Student: The target is a cystatin domain-containing protein from Solanum, with this sequence: MRVLDETPVDPNDPNVVGIAKFAVDERNKQAQTNFELVKVNAGGTEVILDGTVYQLNISVIESQVSTTRLVAILVHPDGSKELMSFE

The binder is a nanobody, which starts as: EVQLVESGGGLVQPGGSLRLSCAASGRTRYVFAMAWFRQAPGQEREFVAGILRSDGSTLYADSVRGRFTNSRDNSKNTLYLQMNSLRAEDTAVYYCAAGYYSDYDYLAIRDAYYYWGQGTLVTVSS

The predicted pose of the binder on its target:
């Protein structure tokens, strides 16, 4: 599998924010956590054969503790999303 | 872009040992899994060993468990494969792979890896 393109994102783009929200919600479901998205700080995309990978640096809060996370989300050509990592 | 360069392959007798290295460079911030795959002539690439960046969790193929050790030096972005008790059936080109999945269940899945090295040949023969 081969990376075909890498493009910076606008952190304020509603689509990017929506993808970040998906990552937080999916992490909460998978890990039984209670993160809330504060903002997208920066990120980029890479196009692969399976779709577009969003690589985002996000600020989240849980139990009044704010942290920065690195997340990767695959958006398939049909629009479905898959959380690849939440670190 | 992430670049992977393997080294350490060679010719060795059965029962011998080799240590493979894979140096990762470029945009490695989001590389959360690395693995070794191997390919013998006429065969598909098969999983050998994989490791998660987050906690160092490692998965081995049954055929190599107990003989091979996978490790990662995060300070050098380098993946190692120590291969002991080598057998003729271990003869293959060994490929390093890197991916974005930080999930143990994806470690052995070839299609979960988006960056691949050029490979290094390991030949186990008398």
């Amino acid at each position: 599998m081969r990376v075909l393109d890498e493009t910076p994102v606008d952190p304020n783009d509603p689509n990017v924010v929506g993808i970040a929200k998906f990552a937080v919600d999916e992490r909460n479901k998978q890990a039984q956590t209670n993160f809330e998205l504060v903002k997208v700080n920066a990120g980029g995309t890479e196009v692969i054969l399976d779709g577009t990978v969003y690589q985002l640096n996000i600020s989240v809060i849980e139990s009044q503790v704010s942290t920065t996370r690195l997340v990767a989300i695959l958006v398939h050509p049909d629009g479905s999303k898959e959380l690849m990592s939440f670190e | 872009e992430v670049q992977l360069v393997e080294s350490g392959g060679g010719l060795v007798q059965p029962g011998g040992s080799l240590r493979l290295s894979c140096a990762a460079s470029g945009r490695t911030r989001y590389v959360f899994a690395m693995a070794w795959f191997r390919q013998a002539p006429g065969q598909e690439r098969e999983f050998v060993a994989g490791i998660l960046r987050s906690d160092g969790s490692t998965l081995y193929a049954d055929s190599v468990r107990g003989r091979f050790t996978n490790s990662r030096d995060n300070s050098k972005n380098t993946l190692y494969l120590q291969m002991n008790s080598l057998r003729a059936e271990d003869t293959a080109v060994y490929y390093c792979a890197a991916g974005y999945y930080s999930d143990y269940d994806y470690l052995a899945i070839r299609d979960a890896y988006y960056y691949w090295g050029q490979g290094t040949l390991v030949t186990v023969s008398s």

How does it sit on the target?

Tutor: It lies across the target's strands, using CDR1 and CDR3. Every structure and binding outcome here is predicted by computation, and none is measured. Numbering runs sequentially along each chain, with no antibody scheme.

In CDR1, R27 forms a salt bridge with target E6, R29 rests on target L70, Y30 covers target Q55, L56 and L70, and F32 meets target S85 and E87.

In CDR3, Y100 lies against target E46, V53 and M84, hydrogen bonds to target E46 and Q55, and has a backbone hydrogen bond with target S85. Y101 and Y106 hydrogen bond to target E82, while S102 pairs its backbone with that of target M84. Y114 touches target M1, I48 and M84, and Y115 hydrogen bonds to target E46. This design is our first reference, the one a variant has to beat.

Student: What does Y30->R + S54->R + Y106->A + Y114->F do?

Tutor: Predicted binding is far weaker, and the variant has no reliable placement on the target. Arginine puts a charge where the Y30 ring lies against target leucines, and alanine cannot keep Y106's hydrogen bond to target E82. Either could matter, though their effects cannot be separated from those of the other mutations.

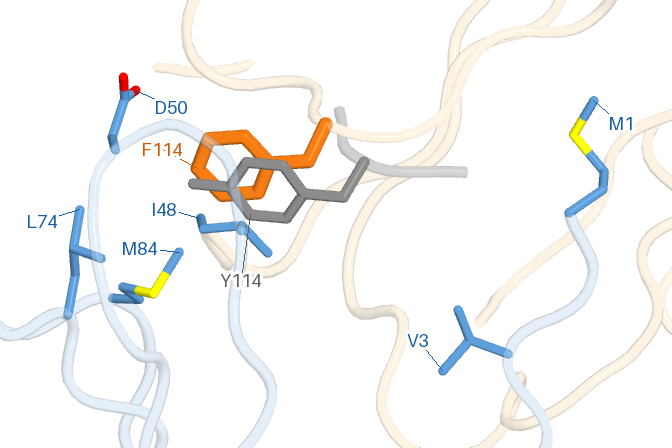
Y114->F near target M1, I48 and M84, with the old side chain gray, the new one orange and target residues blue. The close-ups each come from a single predicted structure, whose polar contacts are dashed; the description keeps to bonds found in a majority of the models.

Student: And R27->N + S54->R?

Tutor: This pair gives much weaker predicted binding, with no dependable pose. Neutral asparagine cannot keep R27's salt bridge with target E6, which is a possible cost. S54, in CDR2, only grazes target E87, and whatever a longer, positive side chain offers there is not enough in this variant.

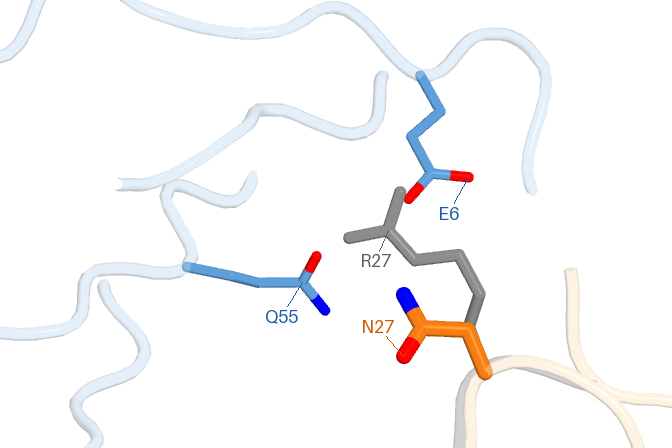
R27->N beside target E6 and Q55, with the variant laid onto the reference pose.

Student: How about R27->K + S54->G + Y114->L + Y115->E?

Tutor: Binding is predicted to be far weaker, and no clear complex emerges. Lysine keeps the positive charge at 27, but leucine removes the Y114 ring from target I48 and M84. Glutamate replaces Y115, a hydrogen bond partner of target E46, with a like charge that may repel it.

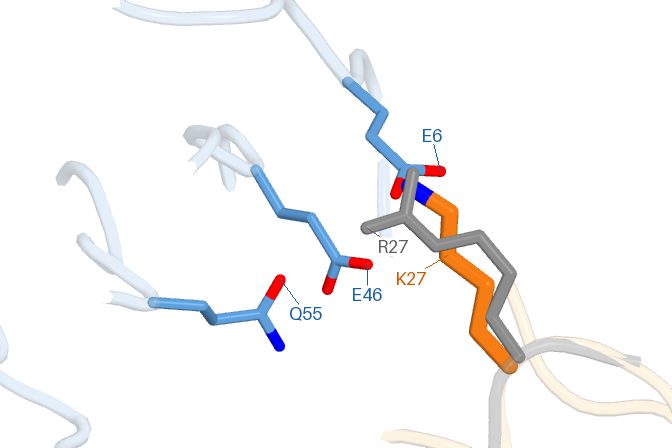
R27->K near target E6, E46 and Q55, overlaid on the reference pose.

Student: What happens with R27->N + A33->M + S54->R + Y104->P?

Tutor: Predicted binding is stronger, and this becomes the reference, with all four mutations carried forward. N27 trades the salt bridge for hydrogen bonds to target E6 and Q55, while R54 reaches target E87 and forms a salt bridge there. Binder Y30 gains contact with target V71 and a hydrogen bond to the backbone of target L56, although binder E1 comes near the like charge of target D5.

R27->N + S54->R fares badly without the other two, so A33->M, Y104->P or both make the difference. Neither position steadily touches the target before or after, so the contacts do not explain why. Methionine might improve packing within the binder, or proline might restrain CDR3 in a useful shape.

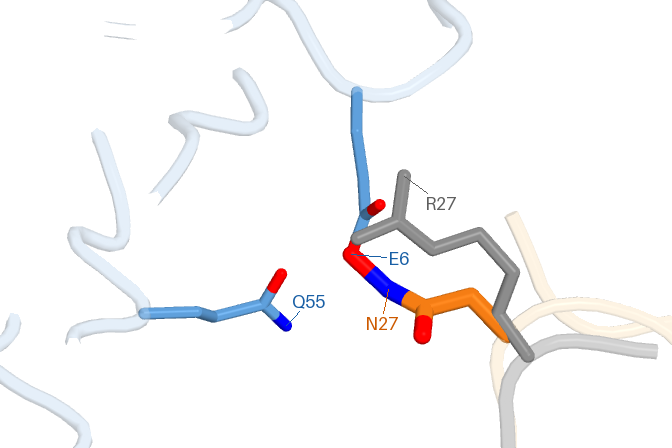
R27->N with target E6 and Q55.

Student: What comes of Y100->F + Y114->R?

Tutor: Much weaker predicted binding, without a trustworthy pose. Phenylalanine keeps the ring at 100 but lacks the hydroxyl for hydrogen bonding to target E46 and Q55. In the reference, Y114 lies on target I48 and M84 and hydrogen bonds to target D50. Arginine could suit that aspartate, but probably suits the hydrophobic pair less.

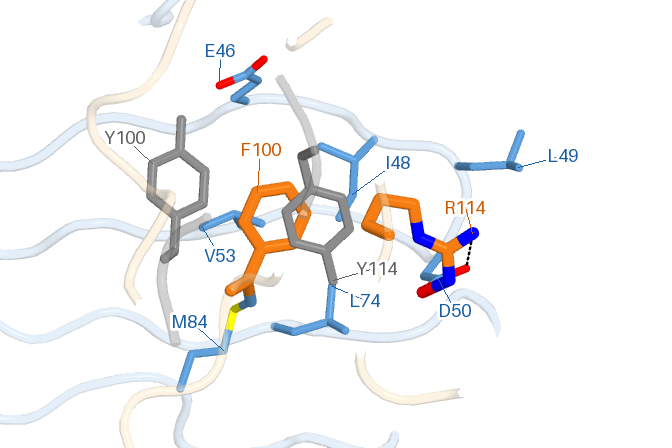
Y100->F + Y114->R among target E46, I48, D50, V53 and M84.

Student: And R29->K + D103->N?

Tutor: The prediction is stronger binding, so both mutations join the reference. K29 rests on target L70 just as arginine does, and position 103 has no lasting target contact in either form. Binder N27 and Y30 stop packing against target E6 and L56 respectively, and Y100 loses its hydrogen bond to target Q55, so the contacts do not account for the gain. Removing a negative charge may help against this acidic surface, but neither mutation is tested alone.

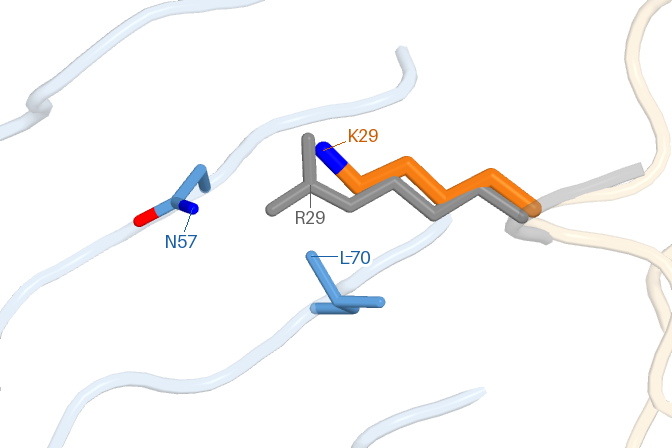
R29->K beside target N57 and L70.

Student: How does K29->R + Y101->R fare?

Tutor: Its predicted binding is far weaker, and its placement is uncertain. Position 29 merely returns to a residue that earlier references accommodate, so suspicion falls more on Y101->R. The tyrosine both hydrogen bonds to target E82 and lies against target M84, and a flexible arginine may not reproduce that fit despite its complementary charge.

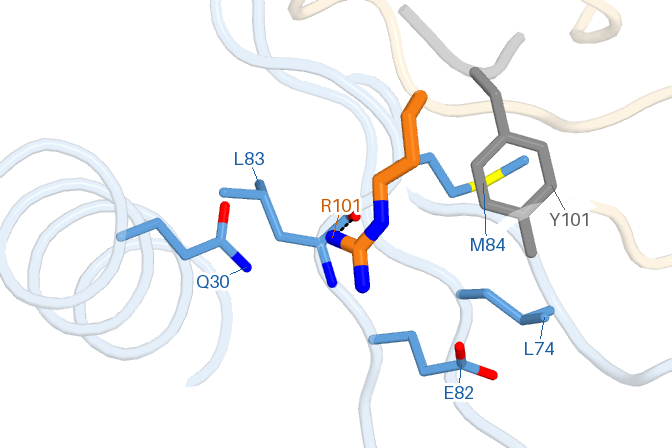
Y101->R near target L74, E82 and M84.

Student: What about S102->G + Y114->R?

Tutor: Predicted binding is much weaker, and the nanobody sits differently. G102 keeps the backbone pairing with target M84 but loses serine's contact with target S85 and hydrogen bond to target E87. R114 forms a salt bridge with target D50 while giving up target I48 and M84. The new charge pair apparently cannot make up for what is lost.

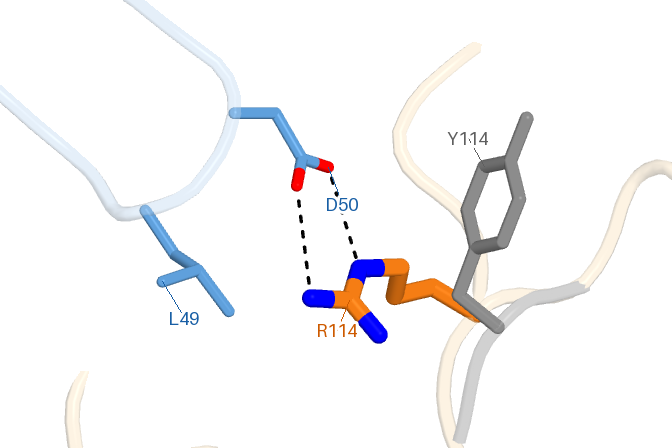
Y114->R by target L49 and D50, with the reference binder laid onto the variant's pose.

Student: What does N27->T + F32->L + Y100->W + Y114->D give?

Tutor: Far weaker binding is predicted, with no convincing pose. Leucine takes the F32 ring away from target L70, S85 and E87, and tryptophan demands more room at 100. Aspartate at 114 would put a negative charge near target D50 and a hydrophobic patch, which looks unfavorable for both.

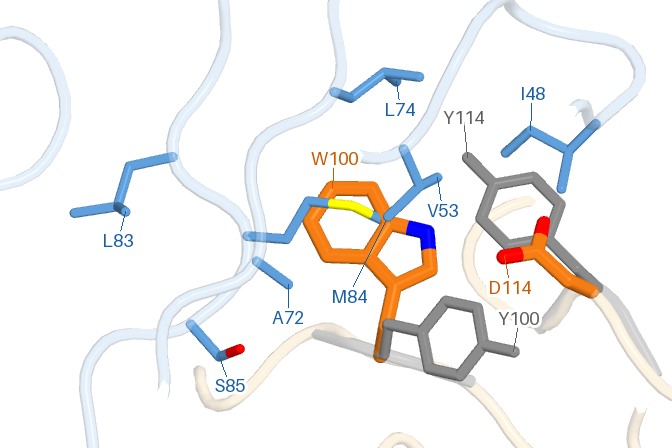
Y100->W + Y114->D near target I48, V53 and M84, overlaid on the reference pose.

Student: And Y100->W + Y106->S?

Tutor: Predicted binding is weaker, though the drop is less severe. W100 keeps the packing and the backbone bond with target S85, and also reaches target I48, but the hydrogen bond to target E46 disappears. S106 loses tyrosine's bond to target E82. Binder Y30 gains contacts with target L56 and N57, and S102 packs against target E87, yet the lost bonds to the glutamates seem to count for more.

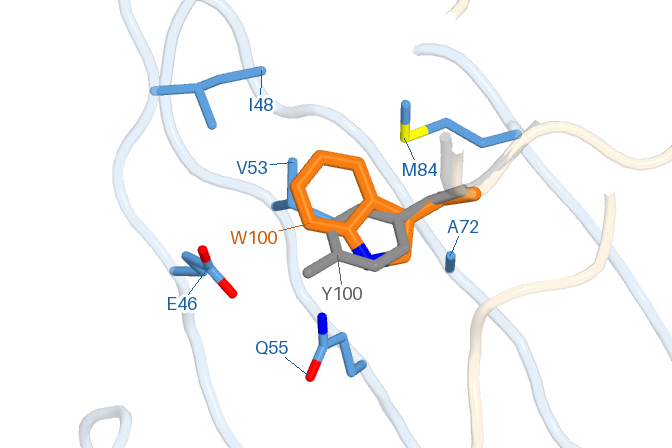
Y100->W among target E46, I48, V53 and M84.

Student: How does N27->D + Y30->W + Y100->R + Y106->F turn out?

Tutor: It comes out far weaker in predicted binding, with no reliable arrangement to inspect. Aspartate would bring negative charge near target E6, arginine replaces a ring lying on target V53 and M84, and phenylalanine cannot hydrogen bond to target E82. Tryptophan may also crowd the site that Y30 occupies.

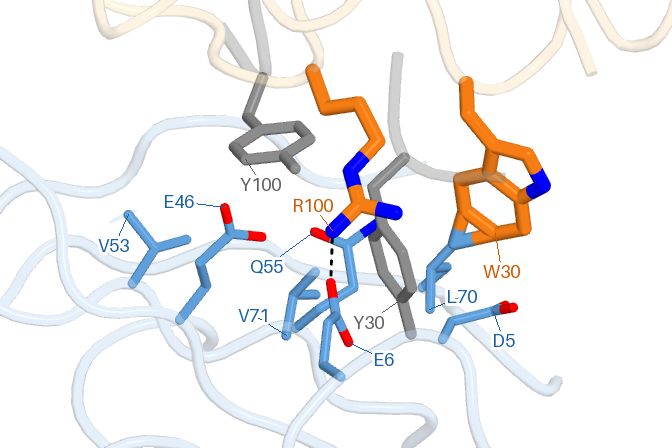
Y100->R + Y30->W with target E46, V53, Q55, L70 and V71.

Student: What about N27->T + R54->H + S102->Y + Y114->W?

Tutor: Modelled binding is much weaker, and the pose is unresolved. Small S102 sits where the two backbones pair, so tyrosine may obstruct that close approach. Histidine shortens the reach toward target E87, and tryptophan changes the shape and hydrogen bonding offered to target I48 and D50. No single cause stands out.

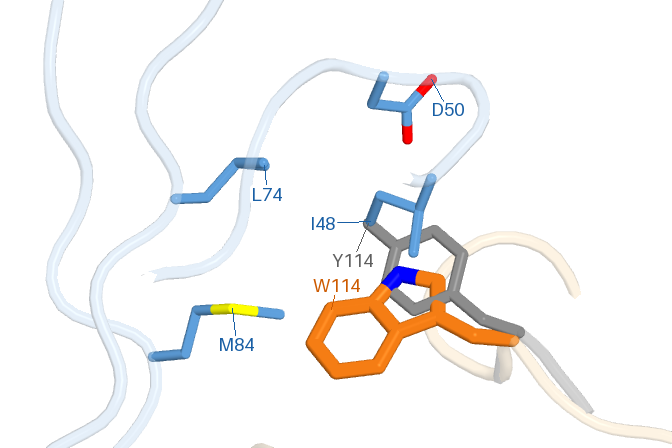
Y114->W near target I48, D50 and M84, laid onto the reference pose.

Student: And N27->R + K29->R + R54->D + Y101->R?

Tutor: These make predicted binding far weaker and leave no credible pose. The arginines at 27 and 29 restore starting residues, so the other mutations are likelier causes. D54 would face the like charge of target E87, and R101 again removes the ring that lies against target E82 and M84.

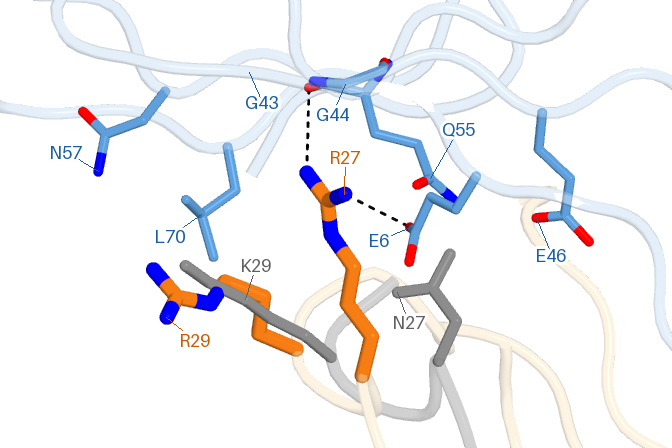
N27->R + K29->R near target E6, Q55, N57 and L70.

Student: What is the effect of K29->D + Y100->Q?

Tutor: A large weakening of predicted binding, with no settled placement. Aspartate lacks the long hydrocarbon stretch that lysine or arginine can lay on target L70. Glutamine can hydrogen bond, but probably cannot cover target V53 and M84 as the Y100 ring does.

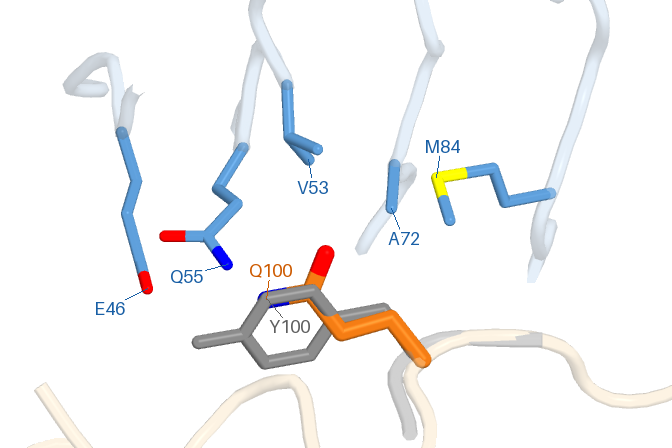
Y100->Q near target E46, V53 and M84, overlaid on the reference pose.

Student: And Y30->W + Y100->Q?

Tutor: Here too predicted binding is far weaker and the pose unreliable. Y30 fits against target Q55, L70 and V71 while bonding to the backbone of target L56, a geometry tryptophan is unlikely to copy. Both variants with Q100 fare badly, which suggests a cost at that position without isolating it.

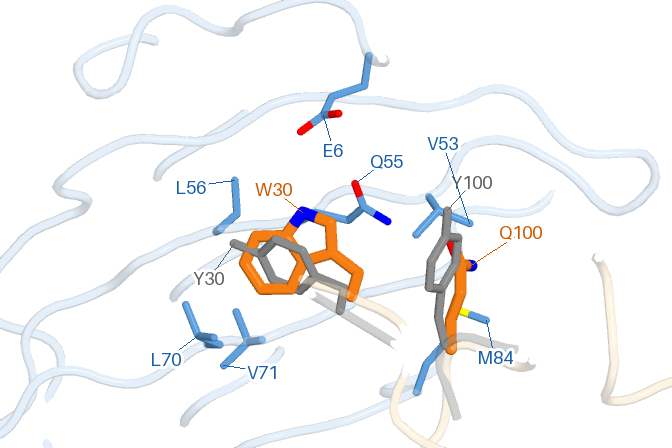
Y30->W + Y100->Q with target V53, Q55, L56, L70 and M84, laid onto the reference pose.

Student: What does Y100->H + Y115->F do?

Tutor: Binding is expected to be much weaker, and no dependable complex appears. Both tyrosines hydrogen bond to target E46. Phenylalanine has no side-chain donor, and histidine's reach is shorter, so this glutamate may lose its partners even though both positions stay aromatic.

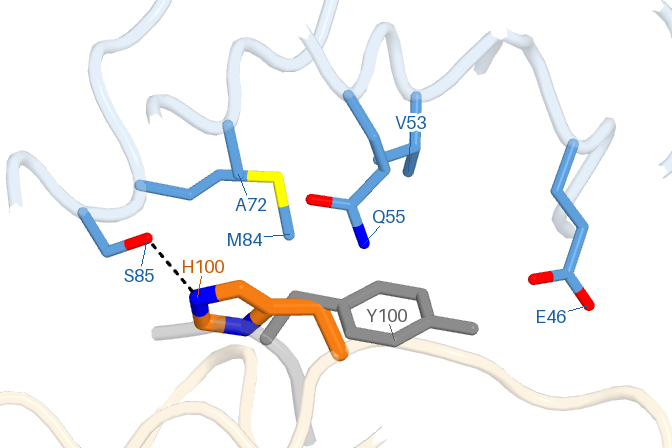
Y100->H beside target E46, V53, Q55 and M84.

Student: How about G26->E + N27->I + Y30->Q + Y114->F?

Tutor: Predicted binding is far weaker, with the placement in doubt. G26 has no stable target contact, but glutamate adds negative charge and restricts the backbone. Isoleucine cannot make a side-chain hydrogen bond to target Q55, nor phenylalanine to target D50, and glutamine removes the ring from target L70 and V71. These costs may accumulate.

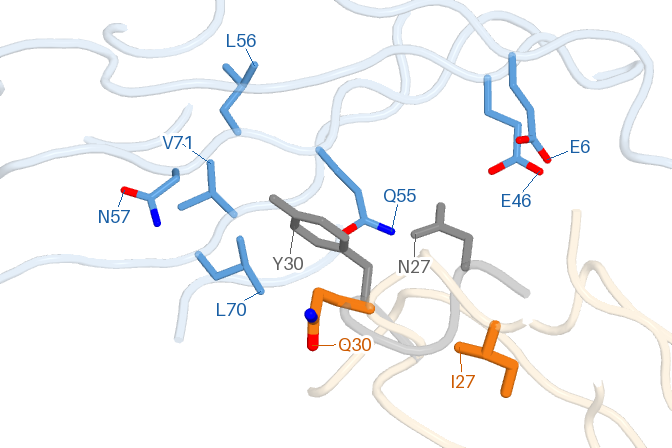
Y30->Q + N27->I near target E6, Q55, L56, L70 and V71.

Student: What happens with N27->G + Y30->L + F32->I + Y101->F?

Tutor: The variant has much weaker predicted binding and no well-defined pose. Leucine and isoleucine remain hydrophobic but lack the flat rings that meet target L70. Glycine may loosen CDR1, and the mutations at 30 and 101 remove hydroxyls that bond to target L56 and E82. Hydrophobic character alone seems insufficient.

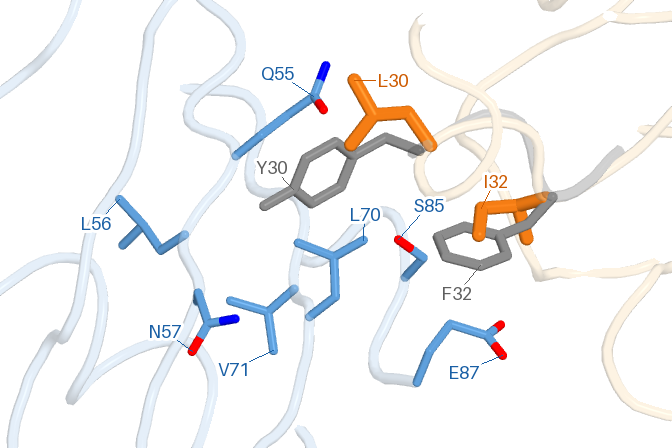
Y30->L + F32->I among target L56, L70, V71, S85 and E87.

Student: And Y106->F + Y115->W?

Tutor: Predicted binding is far weaker, with the nanobody in another pose. F106 loses the hydrogen bond to target E82 and only brushes target Q30. W115 lies against target L49 instead of bonding to target E46. Together, these changes suggest that one or both tyrosines help hold CDR3 in register.

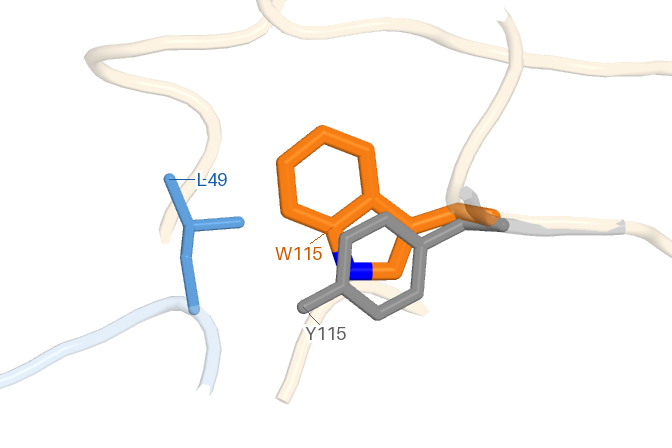
Y115->W beside target L49, with the reference binder laid onto the variant's pose.

Student: Which design comes out best overall?

Tutor: The one carrying R27->N + R29->K + A33->M + S54->R + D103->N + Y104->P. Its predicted binding is far stronger than the starting design's, though confidence in the modelled interface is moderate.

Its sequence is: EVQLVESGGGLVQPGGSLRLSCAASGNTKYVFMMAWFRQAPGQEREFVAGILRRDGSTLYADSVRGRFTNSRDNSKNTLYLQMNSLRAEDTAVYYCAAGYYSNPDYLAIRDAYYYWGQGTLVTVSS

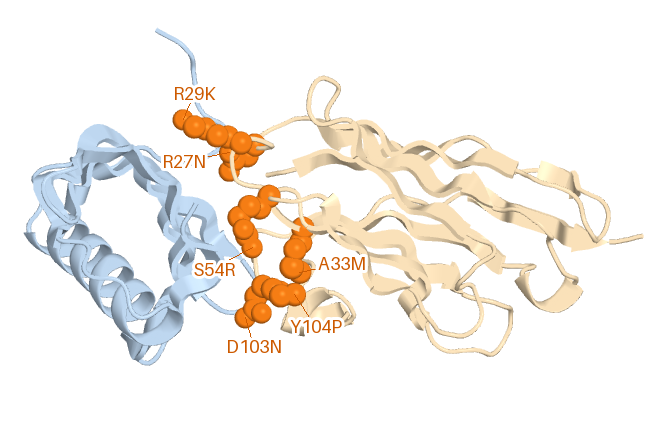
The whole final complex, with the target pale blue, the binder pale orange and side chains that differ from the start as orange spheres.

Student: What does this target want from a binder?

Tutor: The predictions favor tyrosines that cover hydrophobic parts of the strands and hydrogen bond to nearby acids. In CDR3, that means Y100 and Y115 at target E46, Y101 and Y106 at target E82, and Y114 at target D50, with rings over target I48, V53 and M84. They also favor a small, polar S102 where the backbones pair.

In CDR1, they favor aromatic Y30 and F32 and a long side chain at 29 around target L70. N27 toward target Q55 and R54 toward target E87 are favored when accompanied by M33 and P104, and neutral N103 is favored together with K29, so residues without steady contacts deserve attention too.

The predictions disfavor stripping the contacting tyrosines of rings or hydroxyls, enlarging them to tryptophan, or adding negative charge near the target's acids. Replacing them with arginine also fares badly, despite the acidic surface. Since every variant combines mutations, these preferences for individual positions remain inferences.